Student: The site on the Holliday junction branch migration complex subunit RuvA from Erysipelothrix mixes charged and greasy side chains. How can a minibinder cover the greasy ones without stranding charges away from water?

The target: MIAFISGVAVDRGIDYVVVDNHGIGYQVFCGNPEMVTLNESIIFHTYQHVREDAIILFGFVEKRELDIFRQLITVKGVGPKTGITILSRFSGDDIVRAIDQEDMAFLKKLPGVGPKMASQMMLDLKGKFIASDTPSTTKKALPLVDEALDALGDLGFKKVELNNIKHELSLLNLDSVDDMIKEGLKLLHSRKRGL

The starting binder: SDEELDRLFRRLLPSLWRILRTRRGPRNARKRALVKQFLLDYYYYLIDIEEAEARGEDPAAIEAMRRAARARLARLLEEIRRQ

Backbone model:
């Protein structure tokens, strides 16, 4: 089974990239071929789908997105094409959060996902993504806050500025790093203006 | 269309964060700078719209803000792809 393909991205289409691996061109279906720089080295983490008449590679630049994809396609009615389409439009972490929070409204927005399939996804996948996070009642918010502060540091904010907002950010009880980054920027902007 | 751009931007965030955090050599300095600019502009776009809606600003003015921000973000994506 092909687990990954490493090579040079030599061509791309609407829904695929061709990777040249030592003179063999592999067509890899992916959600964001437009983000791949042609004539650069790339590694796709792959799911190999074998049919009677074809071997089809589905690929992700991020290993985490492949792992989420593998779980999505275990749901009856979610095939590899549907899984790629979902992850091309919605981040894997947002989907995991929606499943963990039983957010049916979000799941019904996923392409190709109606109410019955959204219920099946919830039933089949709840607990599959959170198995390692059970003892975190007091520490769960702190790991997400620290991750958001690290991201804000990567965006150019200084440690002093980040320390000034850390406590206030931790009180918001947000479940998403992206939401914490956004709220952290709001806090940094307000403090920077000195109002 | 326009809502499709917002979904595209959200979809690309993990890849853009990965570029910023892992591609640190001088060869990637321009690409990383553009990615940083995109990420900041994206979050500030979301904040600006949220605040304008909370103030009850004219829907036509809010739509103009969305269009301008989306156009700038799309140009940044094209520049990032060329690097």
């Amino acid at each position: 089974m092909i687990a990954f393909i490493s090579g040079v991205a030599v061509d791309r289409g609407i829904d695929y990239v061709v990777v040249d691996n030592h003179g063999i061109g592999y067509q890899v279906f992916c959600g964001n071929p437009e983000m791949v720089t042609l004539n650069e080295s790339i590694i796709f983490h792959t799911y190999q789908h074998v049919r009677e008449d074809a071997i089809i590679l589905f690929g992700f630049v991020e290993k985490r997105e492949l792992d989420i994809f593998r779980q999505l396609i275990t749901v009856k009615g979610v095939g590899p094409k549907t899984g790629i389409t979902i992850l091309s439009r919605f981040s894997g972490d947002d989907i995991v959060r929606a499943i963990d929070q039983e957010d049916m409204a979000f799941l019904k927005k996923l392409p190709g996902v109606g109410p019955k399939m959204a219920s099946q996804m919830m039933l089949d996948l709840k607990g599959k993504f959170i198995a390692s996070d059970t003892p975190s009642t007091t520490k769960k918010a702190l790991p997400l806050v620290d991750e958001a502060l690290d991201a804000l540091g990567d965006l150019g904010f200084k440690k002093v500025e980040l320390n000034n907002i850390k406590h206030e950010l931790s009180l918001l009880n947000l479940d998403s790093v992206d939401d914490m980054i956004k709220e952290g920027l709001k806090l940094l902007h307000s403090r920077k203006r000195g109002l | 269309s326009d809502e499709e751009l917002d979904r595209l931007f959200r979809r690309l965030l993990p890849s853009l964060w990965r570029i910023l955090r892992t591609r640190r050599g001088p060869r990637n300095a321009r690409k990383r700078a553009l990615v940083k600019q995109f990420l900041l502009d994206y979050y500030y776009y979301l904040i600006d719209i949220e605040e304008a809606e909370a103030r009850g600003e004219d829907p036509a003015a809010i739509e103009a803000m969305r269009r301008a921000a989306r156009a700038r973000l799309a140009r940044l994506l094209e520049e990032i792809r060329r690097q």

Tutor: Each trial tests mutations against the template, the best design so far. All structures and outcomes here are computed, not measured.

Student: What comes of L12->Q, S15->Y and R18->N in the binder's first helix?

Tutor: Predicted affinity rises, and all three enter the template. S15 has no steady partner, whereas tyrosine lies against target N32, M35, V36 and V61 and hydrogen-bonds to the N32 backbone. Position 12 shifts from target N32 to M35, and 18 from E62 to V61. Covering that largely nonpolar patch plausibly helps, though no mutation is isolated.

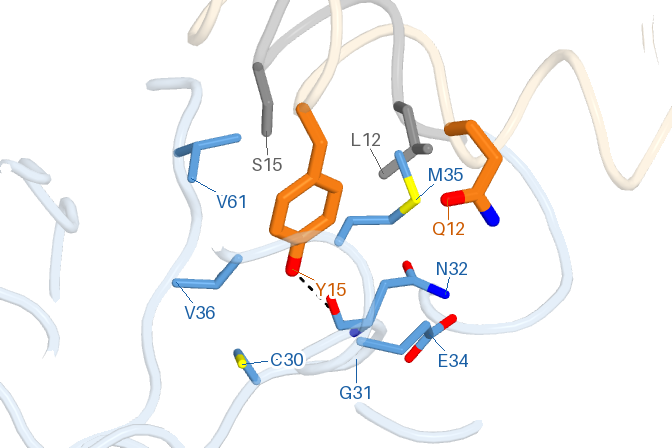
S15->Y and L12->Q near target N32, M35 and V61, with old side chains gray, new ones orange and target residues blue. Throughout, dashed lines are the polar contacts of just the one model drawn; a bond that most other predictions lack is treated as absent in the text.

Student: And R11->P and L20->Q in that helix, with L40->Q in the second?

Tutor: They are predicted to weaken binding. Proline loses arginine's hydrogen bond to the target S88 backbone and may strain the helix. Q20 only grazes target D154, and binder R21 loses its salt bridge there, although Q40 adds a hydrogen bond to the target L155 backbone.

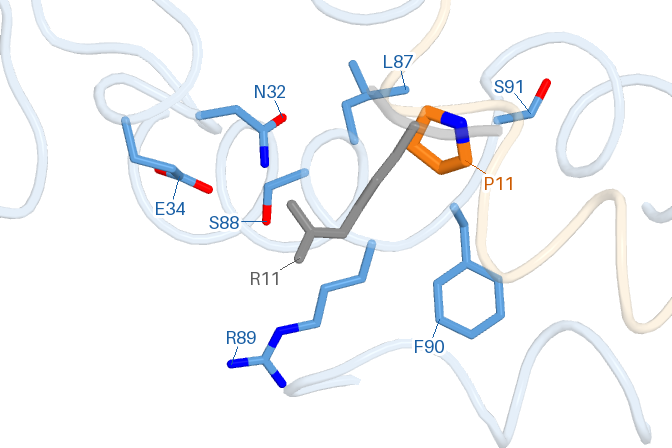
R11->P beside target S88, R89 and F90.

Student: What about E4->W and R21->K in the first helix, plus I47->Q in the second?

Tutor: Predicted affinity falls sharply. R21 bridges target E62 and D154, but lysine keeps only E62. Q47 trades packing against target K182 for a backbone hydrogen bond, while position 4 has no steady contact either way. The lost bridge and lost packing may both matter.

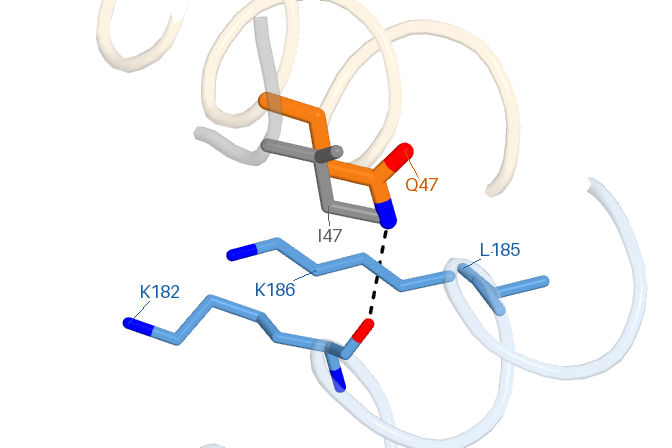
I47->Q beside target K182, L185 and K186.

Student: What does Y44->V do in the second helix?

Tutor: Predicted binding is about the same, so the template stays. Valine gives up tyrosine's contacts with target L185 and H189, while binder I47 picks up L185, perhaps compensating.

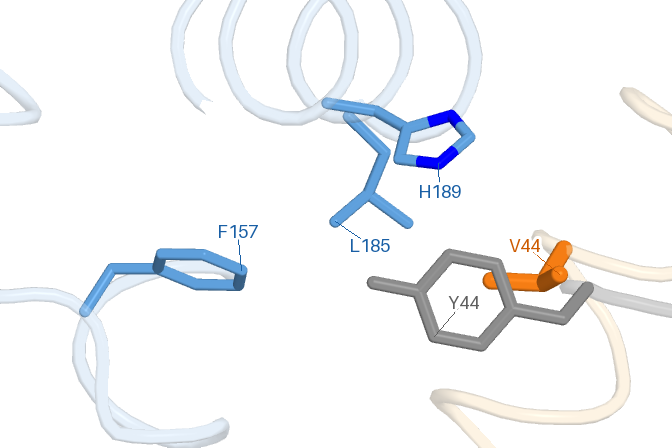
Y44->V near target L185 and H189.

Student: And R23->P, in the loop after the first helix?

Tutor: Predicted affinity hardly moves. Neither residue holds on to the target, and the loss of binder R21's bridge to target E62 carries no evident cost.

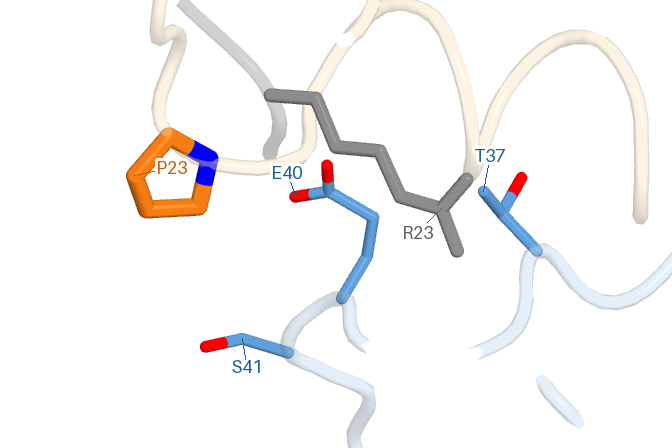
R23->P near target T37, E40 and S41.

Student: How do R7->L, R11->W and W17->M fare in the first helix?

Tutor: Together they are predicted to destabilize the complex. L7 keeps target F90 and removes a positive charge near R89, and W11 moves a backbone hydrogen bond from target S88 to R89. W17 spans target A151, L155 and I181, but methionine reaches only A151. That reduced hydrophobic cover is a plausible cause, though not an isolated one.

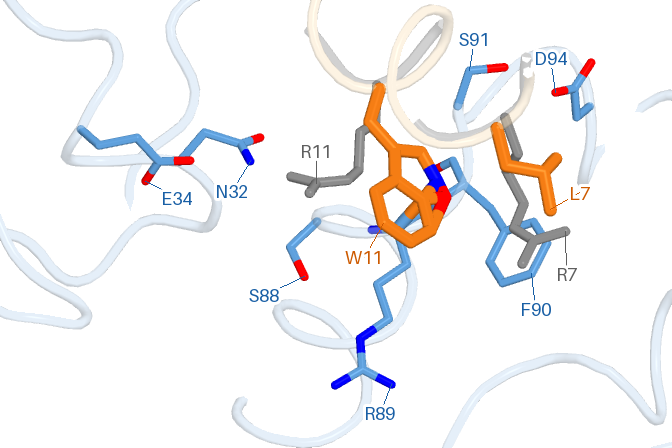
R11->W and R7->L near target S88, R89 and F90.

Student: What about P14->A in the same helix?

Tutor: Predicted affinity is essentially unchanged. Proline touches target E62 and E65, alanine only E62. Alanine generally suits helices better, which might offset the lost contact.

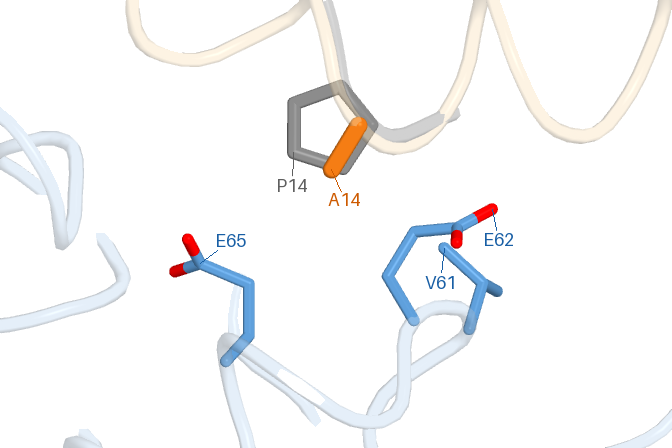
P14->A beside target E62 and E65.

Student: Back in the loop, what does R23->N do?

Tutor: It is predicted to strengthen binding, and it joins the template. Where arginine has no steady partner, asparagine hydrogen-bonds to target T37 and rests against T37 and E40. Binder R27 also gains a bond to the target N39 backbone. A short polar side chain seems to fit where arginine and proline do not engage.

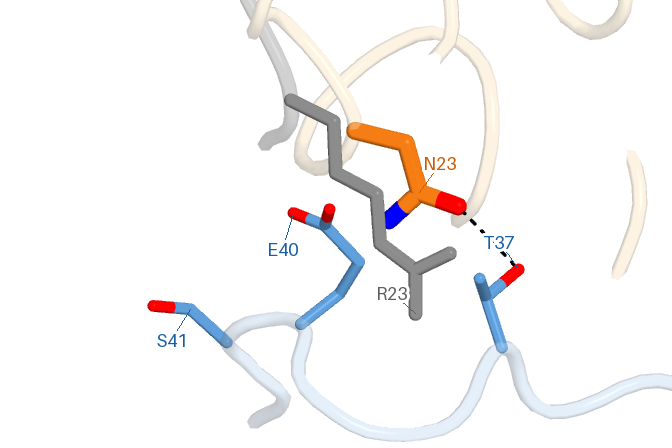
R23->N beside target T37 and E40.

Student: What if Y15->F removes the hydroxyl from the binder's tyrosine?

Tutor: Predicted binding holds level. The hydrogen bond to target N32 goes, but the ring still covers the same patch, suggesting that the hydroxyl is dispensable.

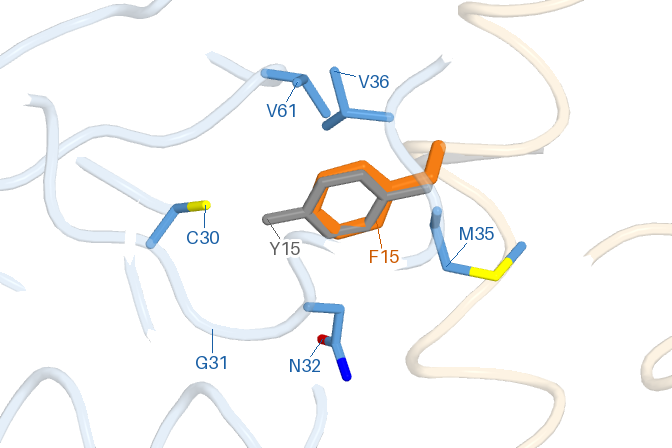
Y15->F against target N32, M35, V36 and V61.

Student: And L39->V in the second helix?

Tutor: There is little change in predicted affinity. Valine meets target L155 as leucine does. Elsewhere, binder L20 and R21 let go of target D154 while binder L40 gains target F157, possibly an even trade.

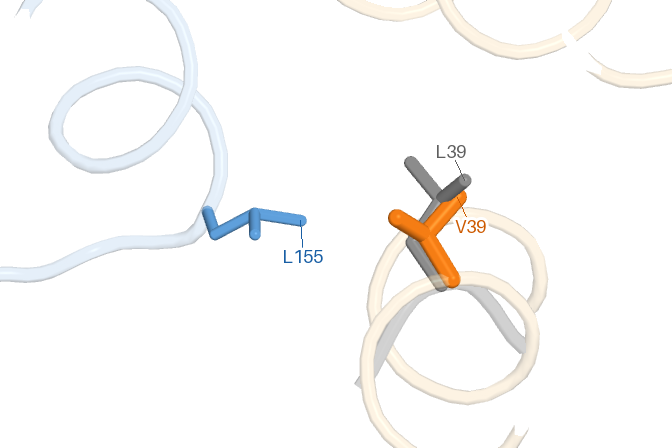
L39->V beside target L155.

Student: What about I47->V, further along?

Tutor: Predicted affinity stays similar. The smaller side chain loses target K182 but keeps K186, so isoleucine's extra carbon appears to add little.

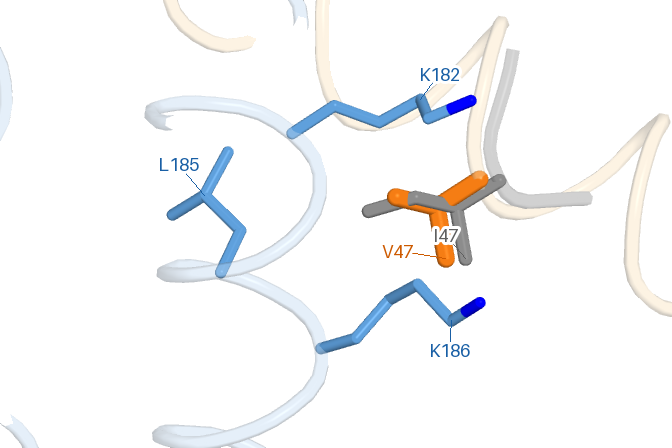
I47->V near target K182 and K186.

Student: How does L39->P fare?

Tutor: The complex is predicted to be about as stable as before. Proline retains leucine's contact with target L155. It often disrupts helices, but no net penalty shows here.

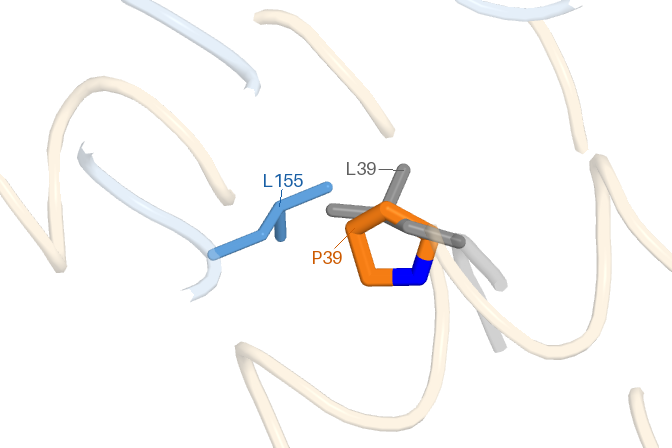
L39->P beside target L155.

Student: What does the charge reversal R81->E do in the third helix?

Tutor: It leaves predicted binding much the same. Arginine only brushes target E34 and M35, while glutamate leans on M35 and sits near the like-charged E34. This position may be exposed enough for water to screen the repulsion.

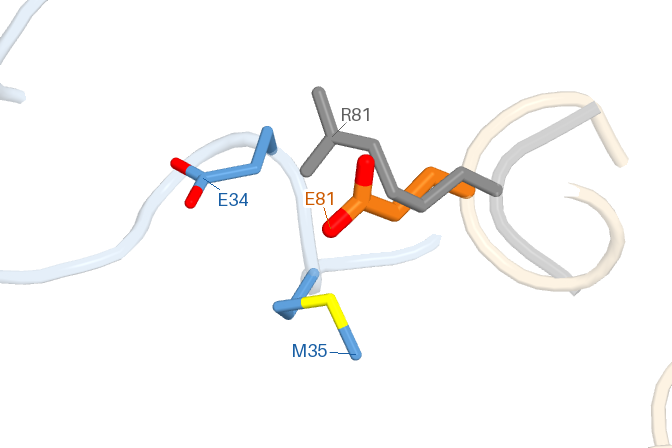
R81->E near target E34 and M35.

Student: And Y15->L, back in the first helix?

Tutor: Predicted affinity is comparable. Leucine loses target V61 and the hydrogen bond, yet still covers N32, M35 and V36. Taken with phenylalanine, this suggests that hydrophobic bulk serves here even without a ring.

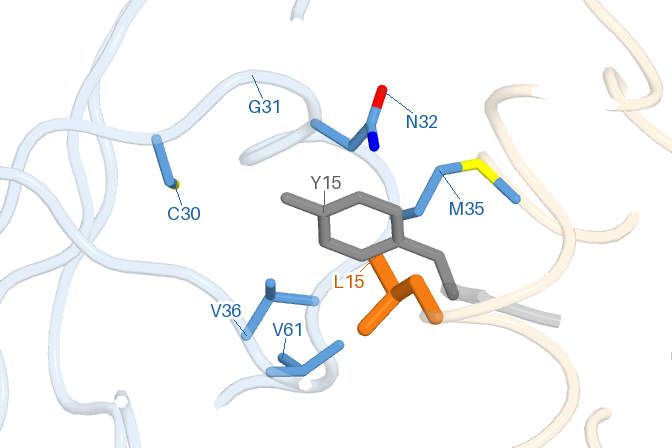
Y15->L near target N32, M35, V36 and V61.

Student: What comes of R11->Y?

Tutor: Predicted binding is neither clearly stronger nor weaker. Arginine's salt bridge to target E65 and hydrogen bonds to N32 and L87 disappear, while tyrosine lies along N32 and S88 through S91. Packing may stand in for the polar contacts. The template keeps R11.

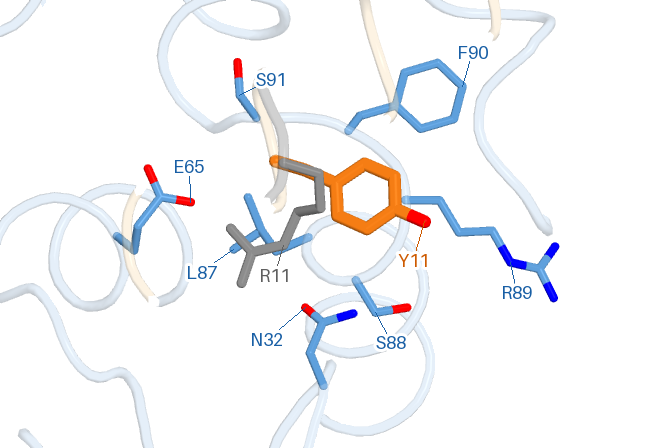
R11->Y near target N32, E65 and L87 through S91.

Student: And L5->E, near the start of the first helix?

Tutor: Predicted affinity is higher, and E5 is carried forward. Neither residue has a steady target contact, so direct contacts do not explain the gain. Elsewhere, binder R7, K36 and L40 newly meet target F106, G194 and K192, respectively, which hints at an indirect effect.

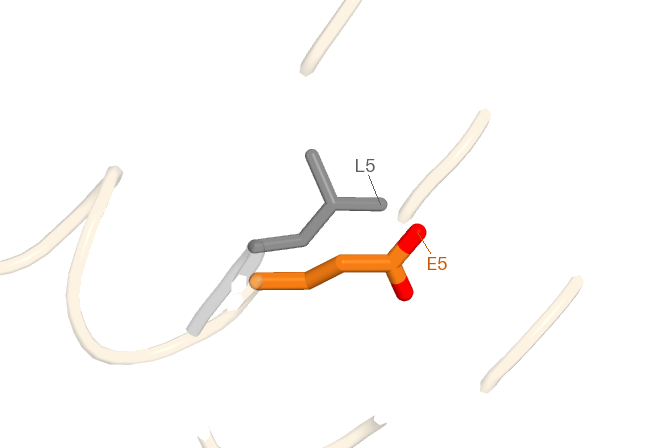
L5->E, with no target residue close enough to be drawn.

Student: What about W17->Y, N23->L and Q37->R, across the first two helices and their loop?

Tutor: Predicted binding is weaker. Y17 keeps target A151 but loses L155 and I181. L23 still touches target T37 and E40 but lacks asparagine's hydrogen bond. R37 gives up glutamine's bonds to the backbone of target G194 and L195. Any of these losses could contribute.

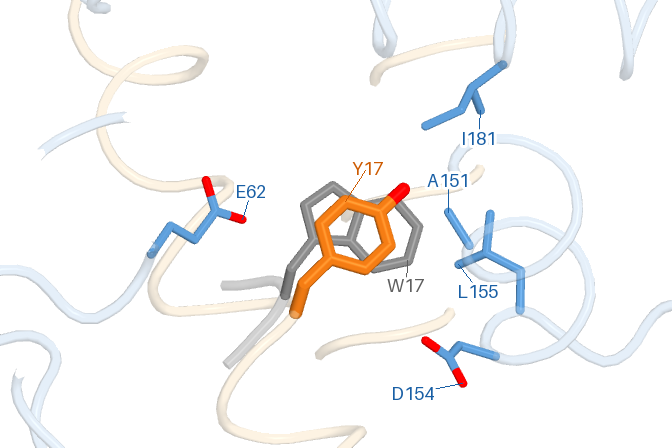
W17->Y near target A151, L155 and I181.

Student: And R10->Y in the first helix, with L46->M and E51->D in the second?

Tutor: Predicted affinity is lower. Y10 exchanges a salt bridge with target D94 for a hydrogen bond to S91. M46 loosens leucine's contact with target K182, and position 51 only skims target K186 either way. The lost bridge is a reasonable suspect, but the effects cannot be separated.

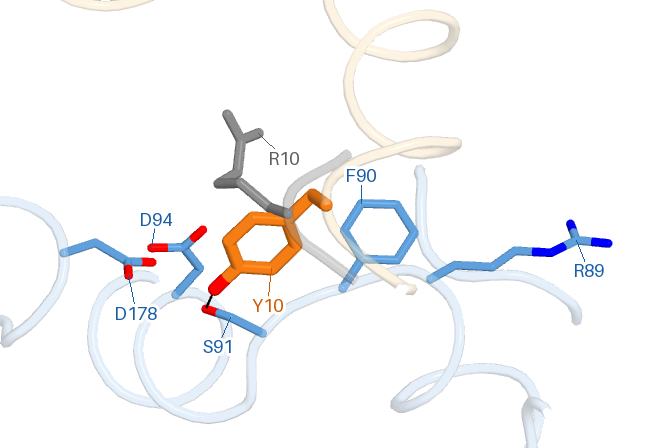
R10->Y near target S91 and D94.

Student: Which design is best overall?

Tutor: The template carrying L5->E, L12->Q, S15->Y, R18->N and R23->N, whose predicted binding is far stronger than the starting binder's.

Its sequence: SDEEEDRLFRRQLPYLWNILRTNRGPRNARKRALVKQFLLDYYYYLIDIEEAEARGEDPAAIEAMRRAARARLARLLEEIRRQ

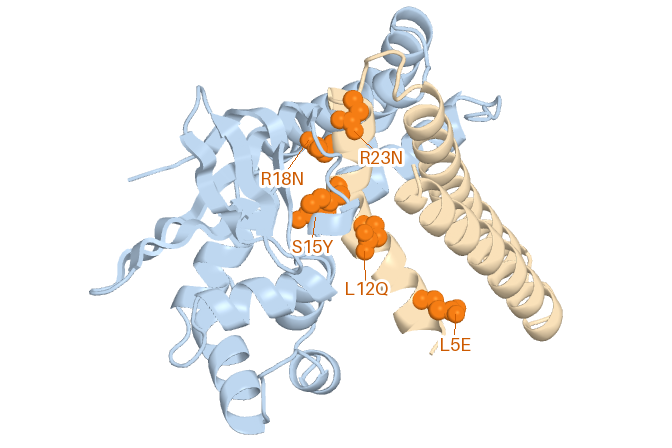
The final complex, with the target pale blue, the binder pale orange and side chains that differ from the start as orange spheres.

Student: So what does this target want from a binder?

Tutor: The predictions favor a bulky hydrophobic side chain at binder position 15, over target M35 and V36, where tyrosine, phenylalanine and leucine serve about equally. Single mutations support asparagine at 23, bonding to target T37, and glutamate at 5, away from the interface.

Less certainly, since the evidence comes from combined mutations, they favor keeping W17 across target A151, L155 and I181, R10 paired with target D94, Q37 against the target's tail, and a nonpolar residue at 47 beside target K186. Binder positions 14, 39, 44 and 81 tolerate the substitutions tried, and 11 accepts tyrosine. They disfavor the combinations that shrink W17, put proline at 11, or replace nonpolar contacts with glutamine while giving up the salt bridge to target D154.